# A nanobody at the surface of a HIT family protein

The target was a HIT (histidine triad) family protein from the Patescibacteria group, possibly a single domain of it. Its site consisted mostly of loops, bordered by hydrophobic side chains from helix and strand.

Target sequence: MSLKIKRLTDKLEEVEDCIFCKIASGEIPCYKIWEDENYLAFLDIKPVAEGHTLVIPKKHYRWVWDLPRRQPVGGQGGPNYSEYWEKVREVKNLLDKKFHPEWVEIKVIGIDVPHAHIHLIPHCQIKAVAD

Starting nanobody: EVQLVESGGGLVQPGRSLTLSCAASGFSISGSLAGWYRQAPGKQRELVAAILRSLPQYADSVKGRFTISRDNAKNSIYLQMNSLRPEDTALYYCAIIPRADSPGGPGYGYVYWGQGTQVTVSS

Predicted structure:
Amino acid sequence: MSLKIKRLTDKLEEVEDCIFCKIASGEIPCYKIWEDENYLAFLDIKPVAEGHTLVIPKKHYRWVWDLPRRQPVGGQGGPNYSEYWEKVREVKNLLDKKFHPEWVEIKVIGIDVPHAHIHLIPHCQIKAVAD
Amino acid sequence: EVQLVESGGGLVQPGRSLTLSCAASGFSISGSLAGWYRQAPGKQRELVAAILRSLPQYADSVKGRFTISRDNAKNSIYLQMNSLRPEDTALYYCAIIPRADSPGGPGYGYVYWGQGTQVTVSS
């Protein structure tokens, strides 16, 4: 009997099962950091550090790389690849103000949830006098 | 088996208070994201309040009047509703997303819903 191995991404690409689409629509709760017409930033429920934030397009794209190019003048907007990265920087600035980290890690992983997301992980200083 | 049971609803006069409870069984709420939603007749369900660990967040319509809290030892989430208004009349649901690696949790991508508890605010 052959072992059947199903790619994780094949199962998790369906929009109706996507928890991030449900979070973006407001169907299920999130701890919101920031939002605009096309993007949402919210706290990760499995954080690796305090303030671990996910930035997503509200529209479903499987991968960060799937966001389209910016349209020429006169084109109608939706989220686009370069705008998404500018919004990630804006969210990073909010995290600086809120958490005062020494530095912020950025990751694009994308395996666990089949919806484009970029991780921002604040790394805070160790207290100099905490003894 | 997994259950969320809301309680504490009722009929109250404007200006009064109620406390809603959501008791979870079959999984741990520790580290979860929890929220209270409400749905009035003919309207879409809306988020009222959410809490991640100890960090609460509220809809603008309830800020300053409602307080969400959690008690991990009792495996329960609460909504304290003060200064109730007729527009707060709705069926209130709790929703919990367990931490992906929590004991008894189904993993990331699941949300558990309670059956709802009715709150009616009228003179």

Nothing here was measured: structures and binding effects alike were computed. Numbering runs sequentially along each chain and follows no antibody scheme.

In the starting model, the binder's Leu33, Tyr37, Ile97 and Val111 gathered around the target loop from Gly26 to Cys30. CDR2 covered target Tyr31, while Tyr108 in CDR3 lay against target Ile19, Phe20, Ile45 and Val113. Each mutant was built from, and compared with, the best design so far, called the baseline.

## Around target Pro29 and Ile45

Gly35→Asn/Leu52→Pro, modelled against the target, gave a loss in predicted affinity. Gly35 in CDR1 had grazed target Pro29, and Leu52 in CDR2 had rested on target Tyr31, Leu43 and Ile45. The mutant could not be placed reliably. Proline may have cost hydrophobic contact or distorted CDR2, but the edits could not be separated.

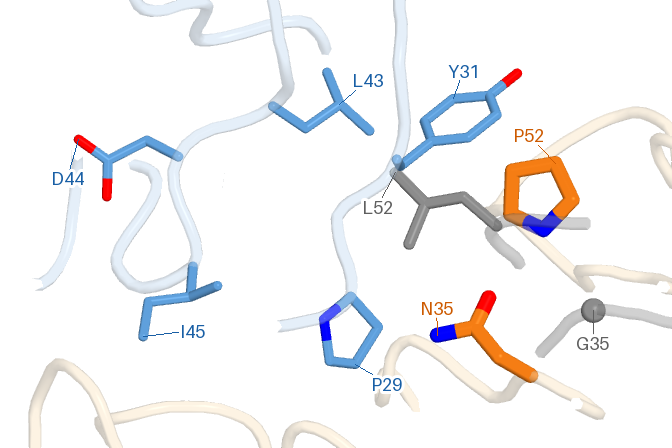
Gly35→Asn/Leu52→Pro near target Pro29, Tyr31, Leu43 and Ile45, with old side chains gray, new ones orange and target residues blue. The close-ups each come from a single predicted structure, whose polar contacts are dashed; the text counts only contacts that most of the models share.

The Ile97→Phe/Asp101→Asn mutant lost predicted affinity. Within CDR3, Ile97 had packed against target Ile28, and Asp101 had only brushed target Lys46. No dependable pose emerged, so crowding by the ring and loss of a negative charge near the lysine remained guesses.

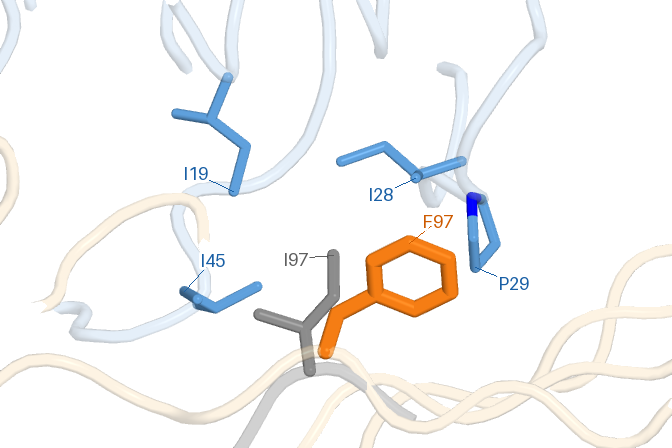
Ile97→Phe, with the mutant laid onto the earlier pose, beside target Ile19, Ile28, Pro29 and Ile45.

Arg53→Asp/Ile97→Phe, compared with the baseline, produced looser predicted binding. It reversed the charge of a CDR2 residue lying on target Pro47 and again enlarged the side chain beside target Ile28. The binding mode was uncertain. Phe97 was now a suspect, although it was never tested alone.

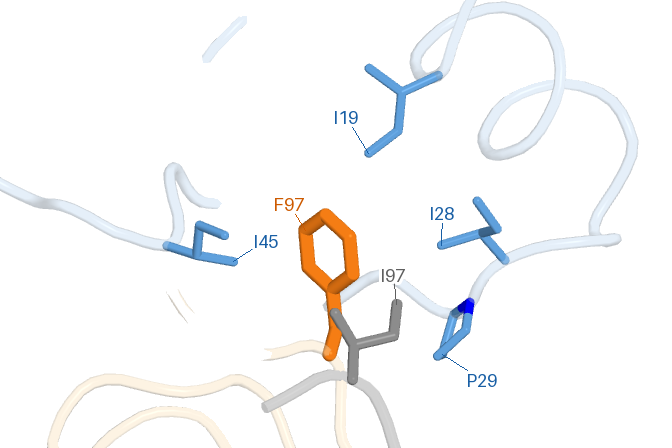
Ile97→Phe among target Ile19, Ile28, Pro29 and Ile45.

## The middle of CDR3

What Gly104→Asp did was boost predicted binding greatly. The glycine had made no lasting contact, whereas the aspartate lay against target Ile109. Its CDR3 neighbours engaged too: Arg99 met target Ile45, and Ser102 hydrogen-bonded to target Asp112 and, through its backbone, to target Lys46. Replacing a flexible glycine may have settled the loop into a better-fitting shape. This mutant became the baseline.

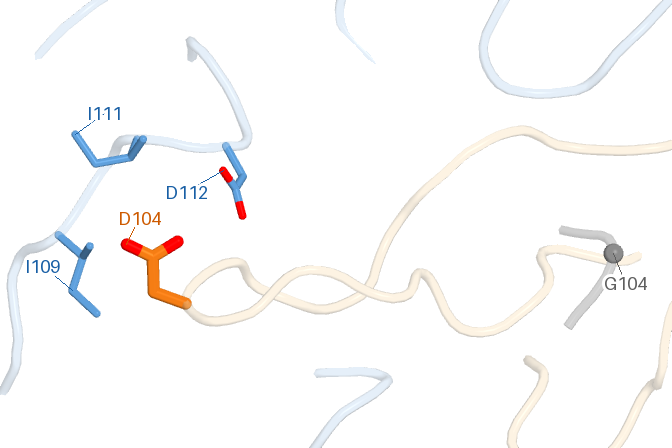
Gly104→Asp, with the old binder laid onto the new pose, near target Ile109, Ile111 and Asp112.

The binder carrying Gly35→Tyr/Gly107→Glu fell far below the baseline in predicted binding. Gly35 had sat lightly by target Pro29, and Gly107 in CDR3 had skimmed target Asp44, Ile45 and Lys46. Either spot may have needed glycine's small size or backbone freedom, but there was no trustworthy pose to check.

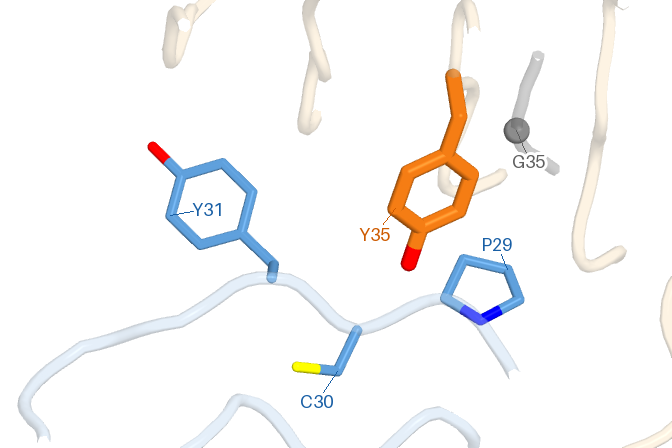
Gly35→Tyr beside target Pro29, Cys30 and Tyr31.

## The CDR1 and CDR2 flank

Arg53→Leu gave a loss in predicted affinity. In this baseline the arginine only grazed target Ile45 and Pro47, and leucine found no stable partner. Binder Asp104 also lost its contact with target Ile109. The faint local contacts explained little, though the arginine may have helped position the binder.

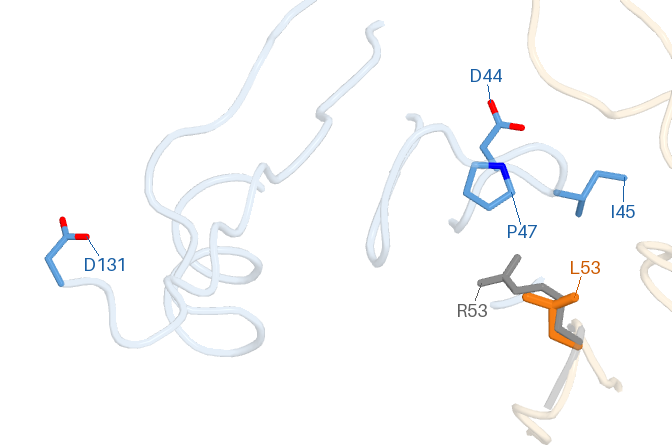
Arg53→Leu near target Asp44, Ile45, Pro47 and Asp131.

The Leu55→Tyr mutant was predicted to lose affinity. The new CDR2 ring kept leucine's packing against target Tyr31 and added a hydrogen bond to target Glu50, so the contacts did not account for the loss. In general, a new hydrogen bond need not pay, since both partners must give up bonds to water.

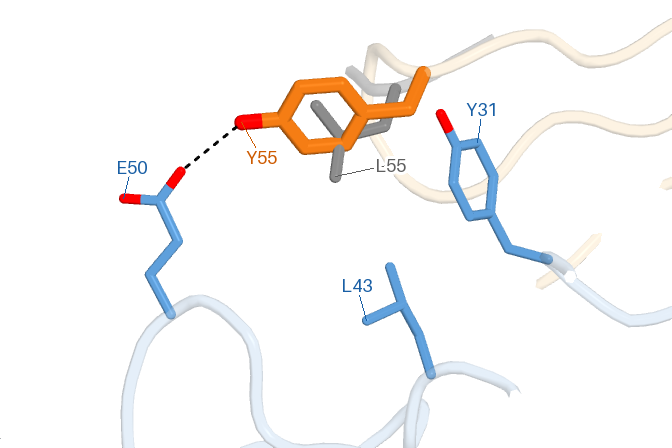
Leu55→Tyr with target Tyr31, Leu43 and Glu50.

Leu33→Arg/Arg53→Asn, set against the baseline, produced far looser predicted binding. Leu33 in CDR1 had nestled among target Pro29, Cys30 and Ile45, while Arg53 had made only glancing contact. No convincing complex formed. A charge on that nonpolar patch was a plausible cause, but the edit at 53 could have contributed.

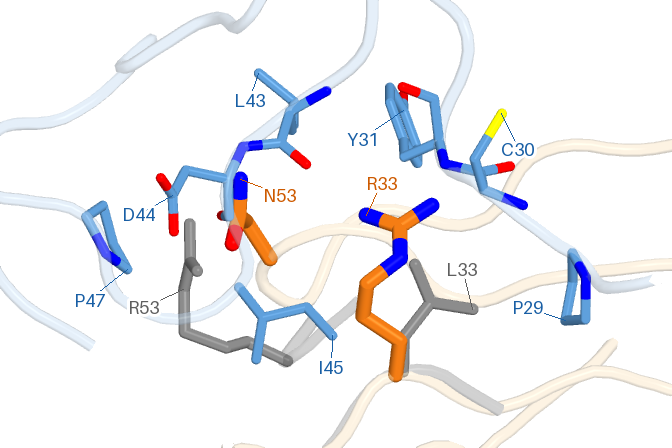
Leu33→Arg/Arg53→Asn, laid onto the earlier pose, near target Pro29, Cys30, Ile45 and Pro47.

## CDR3 against the target's Asp112 loop

The effect of Arg99→Ala/Pro106→Thr was to strengthen predicted binding. Ala99 kept the arginine's contact with target Lys46 but released Ile45. Like proline, Thr106 packed against target Phe20 and Leu54 and paired backbones with Ile45. It exchanged contacts with target Val113 and His117 for hydrogen bonds to Asp112, offering a hydroxyl and a backbone NH that proline lacks.

Binder Asp104 gained hydrogen bonds along target Gly110 to Asp112, while binder Ser102 lost its bond to target Lys46 and binder Tyr108 left target Asp44. The loop appeared to have reseated, though neither edit could be credited alone. Both were carried forward.

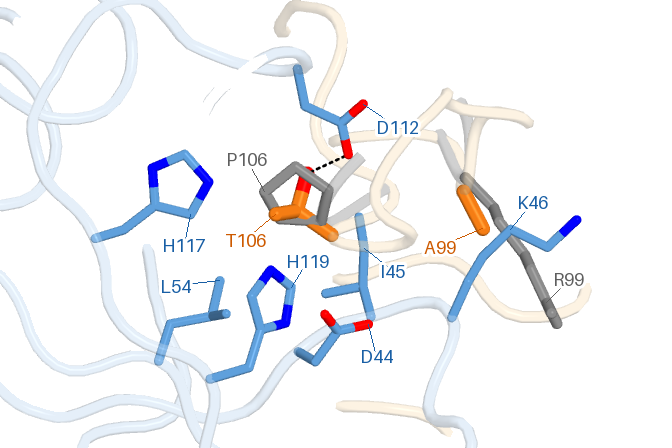
Arg99→Ala/Pro106→Thr with target Ile45, Lys46, Leu54, Asp112 and His117.

The binder carrying Asp104→Gly roughly matched the baseline in predicted binding. The aspartate had packed against target Ile109 and hydrogen-bonded to target His117 and the backbone of Gly110 to Asp112. Glycine retained only a backbone bond to target His119. Relief of repulsion from target Asp112 may have offset those losses, or the edits at 99 and 106 may have made the aspartate dispensable. The baseline kept Asp104.

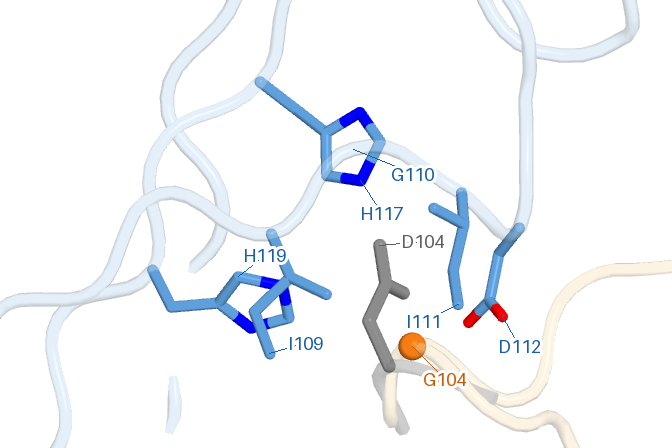
Asp104→Gly beside target Ile109 through Asp112, His117 and His119.

## The base and reach of the binding loops

Leu55→Thr/Ala95→Tyr, modelled against the target, gave a large loss in predicted affinity. Thr55 still touched target Tyr31, and Tyr95, at the base of CDR3, still touched target Pro29. These unchanged partners left the drop unexplained. Threonine may have covered the ring poorly, or tyrosine may have crowded a space suited to alanine.

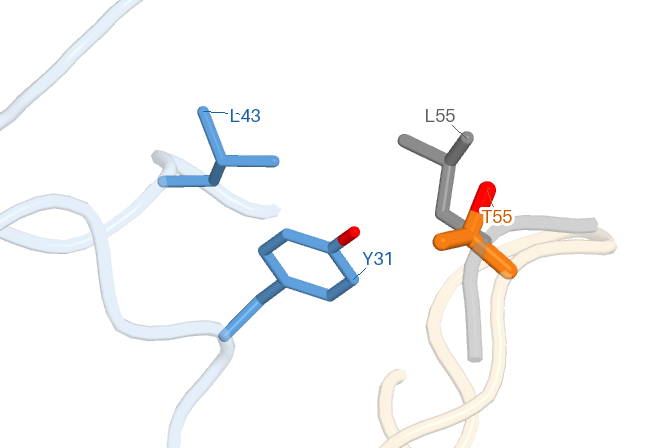
Leu55→Thr next to target Tyr31 and Leu43.

The Gly35→Phe/Asp104→Lys mutant lost predicted affinity. Phe35 reached target Ile28 and Pro29, and binder Leu55 gained a backbone bond to target Tyr31. However, the binder's framework Tyr37 lost its packing against target Ile28 and its bonds to the Gly26 and Ile28 backbone, as though the new ring had displaced it. Lys104 also gave up the aspartate's hydrogen bonds, so either edit could have been responsible.

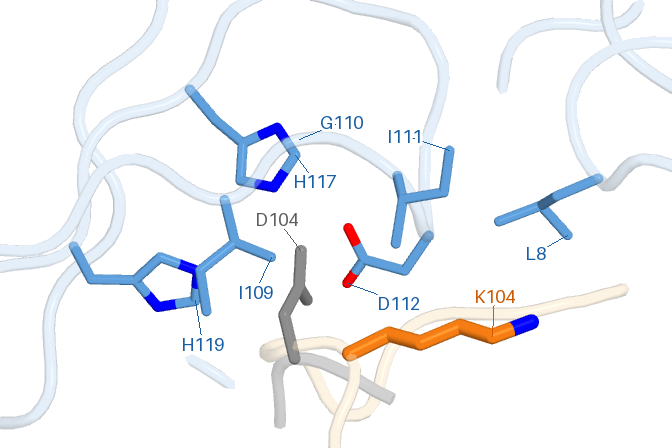
Asp104→Lys near target Ile109 through Asp112, His117 and His119.

## The patch around target Phe20 and Leu54

Ala100→Phe/Tyr108→Trp produced looser predicted binding than the baseline. Tyr108 had lain among target Ile19, Phe20, Ile23, Phe42, Ile45 and Leu54, hydrogen-bonding to the Leu43 backbone. Trp108 lay instead against target Asp17, and Phe100 took over much of the patch, although Ala100 had merely brushed target Lys46. Binder Asp104, Gly105 and Thr106 all lost hydrogen bonding, suggesting that this exchange of rings disturbed the rest of CDR3.

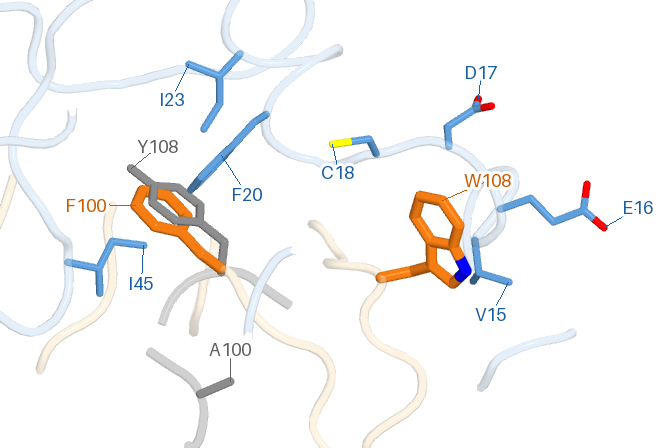
Ala100→Phe/Tyr108→Trp, with the old binder laid onto the new pose, near target Asp17, Phe20, Ile23 and Ile45.

What Thr106→Ser did was reduce predicted binding. Serine no longer packed firmly against target Phe20 and Leu54, and despite its hydroxyl it lost the bonds to target Asp112, along with the backbone bond to Ile45. Binder Tyr108 regained contact with target Asp44. Threonine's methyl group had probably helped seat the residue.

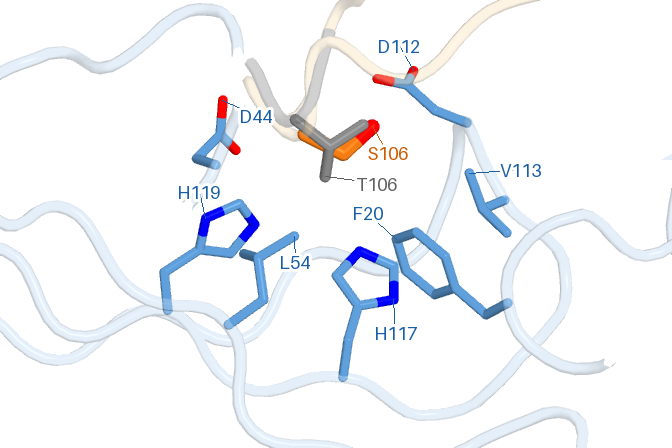
Thr106→Ser among target Phe20, Asp44, Leu54 and Asp112.

The binder carrying Arg53→Pro/Thr106→Phe greatly underperformed the baseline in predicted binding. Arg53 had by now been hydrogen-bonding to the target's Ile45 backbone and resting on Pro47, and proline did neither. Phe106 reached target Phe20, Val113, His117 and His119, among others, but lost Leu54 and threonine's hydrogen bonds. Binder Gly105 released target Asp112, while binder Leu47 and Ile97 met target Pro29 and Ile19, respectively. Either edit might have shifted the fit.

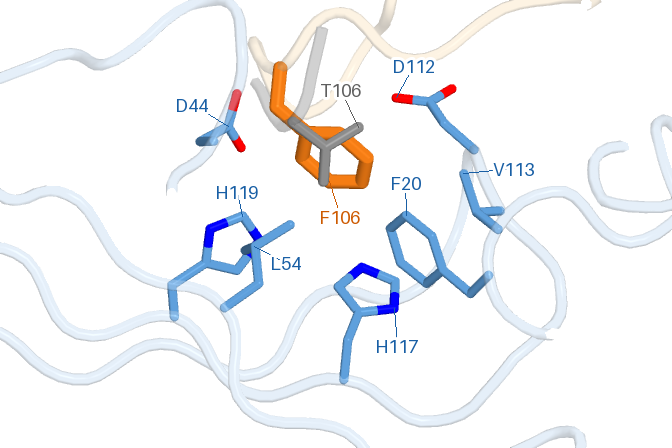
Thr106→Phe with target Phe20, Leu54, Asp112, Val113, His117 and His119.

Thr106→Ile gave essentially no change in predicted affinity. Isoleucine lacked threonine's hydrogen bonds but kept its packing against target Phe20, Leu54 and Asp112, and added His117 and His119. Binder Gly107 and Tyr108 also engaged target Asp44. These gains apparently made up for the polar losses, and the baseline kept Thr106.

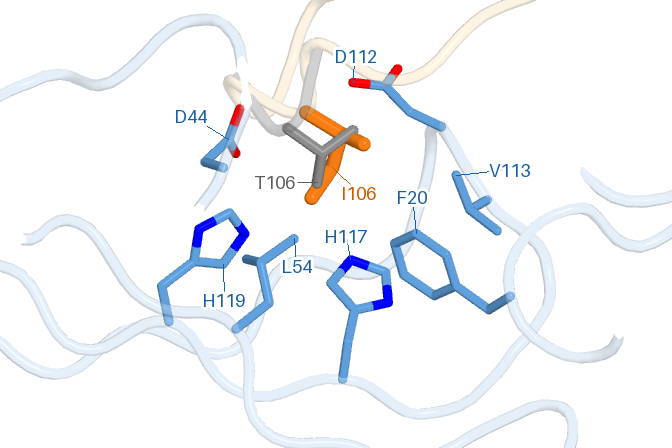
Thr106→Ile among target Phe20, Leu54, Asp112, His117 and His119.

## The whole interface

The best design carried Arg99→Ala/Gly104→Asp/Pro106→Thr. It was predicted to bind far better than the start, with moderate confidence in the modelled interface.

Final nanobody: EVQLVESGGGLVQPGRSLTLSCAASGFSISGSLAGWYRQAPGKQRELVAAILRSLPQYADSVKGRFTISRDNAKNSIYLQMNSLRPEDTALYYCAIIPAADSPDGTGYGYVYWGQGTQVTVSS

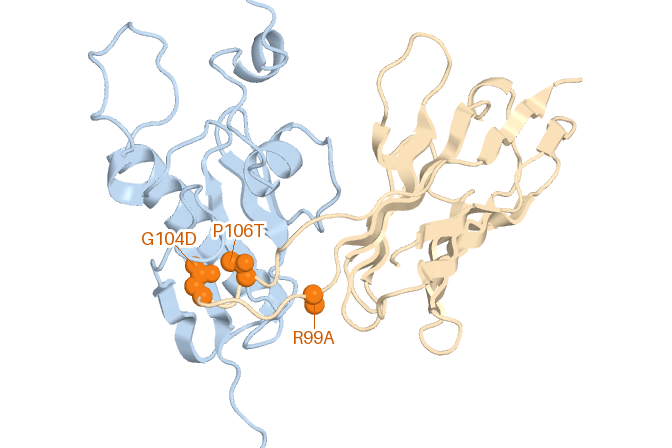
The final complex, with the target pale blue, the binder pale orange and the changed side chains Ala99, Asp104 and Thr106 as orange spheres.

The predictions favored a CDR3 that followed the target's Ile109 to Asp112 loop while covering the hydrophobic patch around its Phe20. Binder position 106 suited a medium, β-branched side chain: threonine and isoleucine both served, whereas serine fell short. Aspartate at 104 brought a large predicted gain, though glycine did about as well once Ala99 and Thr106 were present.

The favored binder also kept Tyr108 on that patch, Tyr37 bonded to target backbone, leucines at 33, 52 and 55 on nonpolar surface, and arginine at 53. Single edits argued against leucine at 53 and tyrosine at 55. More tentatively, since the evidence came from paired edits, the predictions favored avoiding extra bulk at binder positions 35, 95, 97, 100 and 108, charge at 33 or 107, and new prolines in CDR2.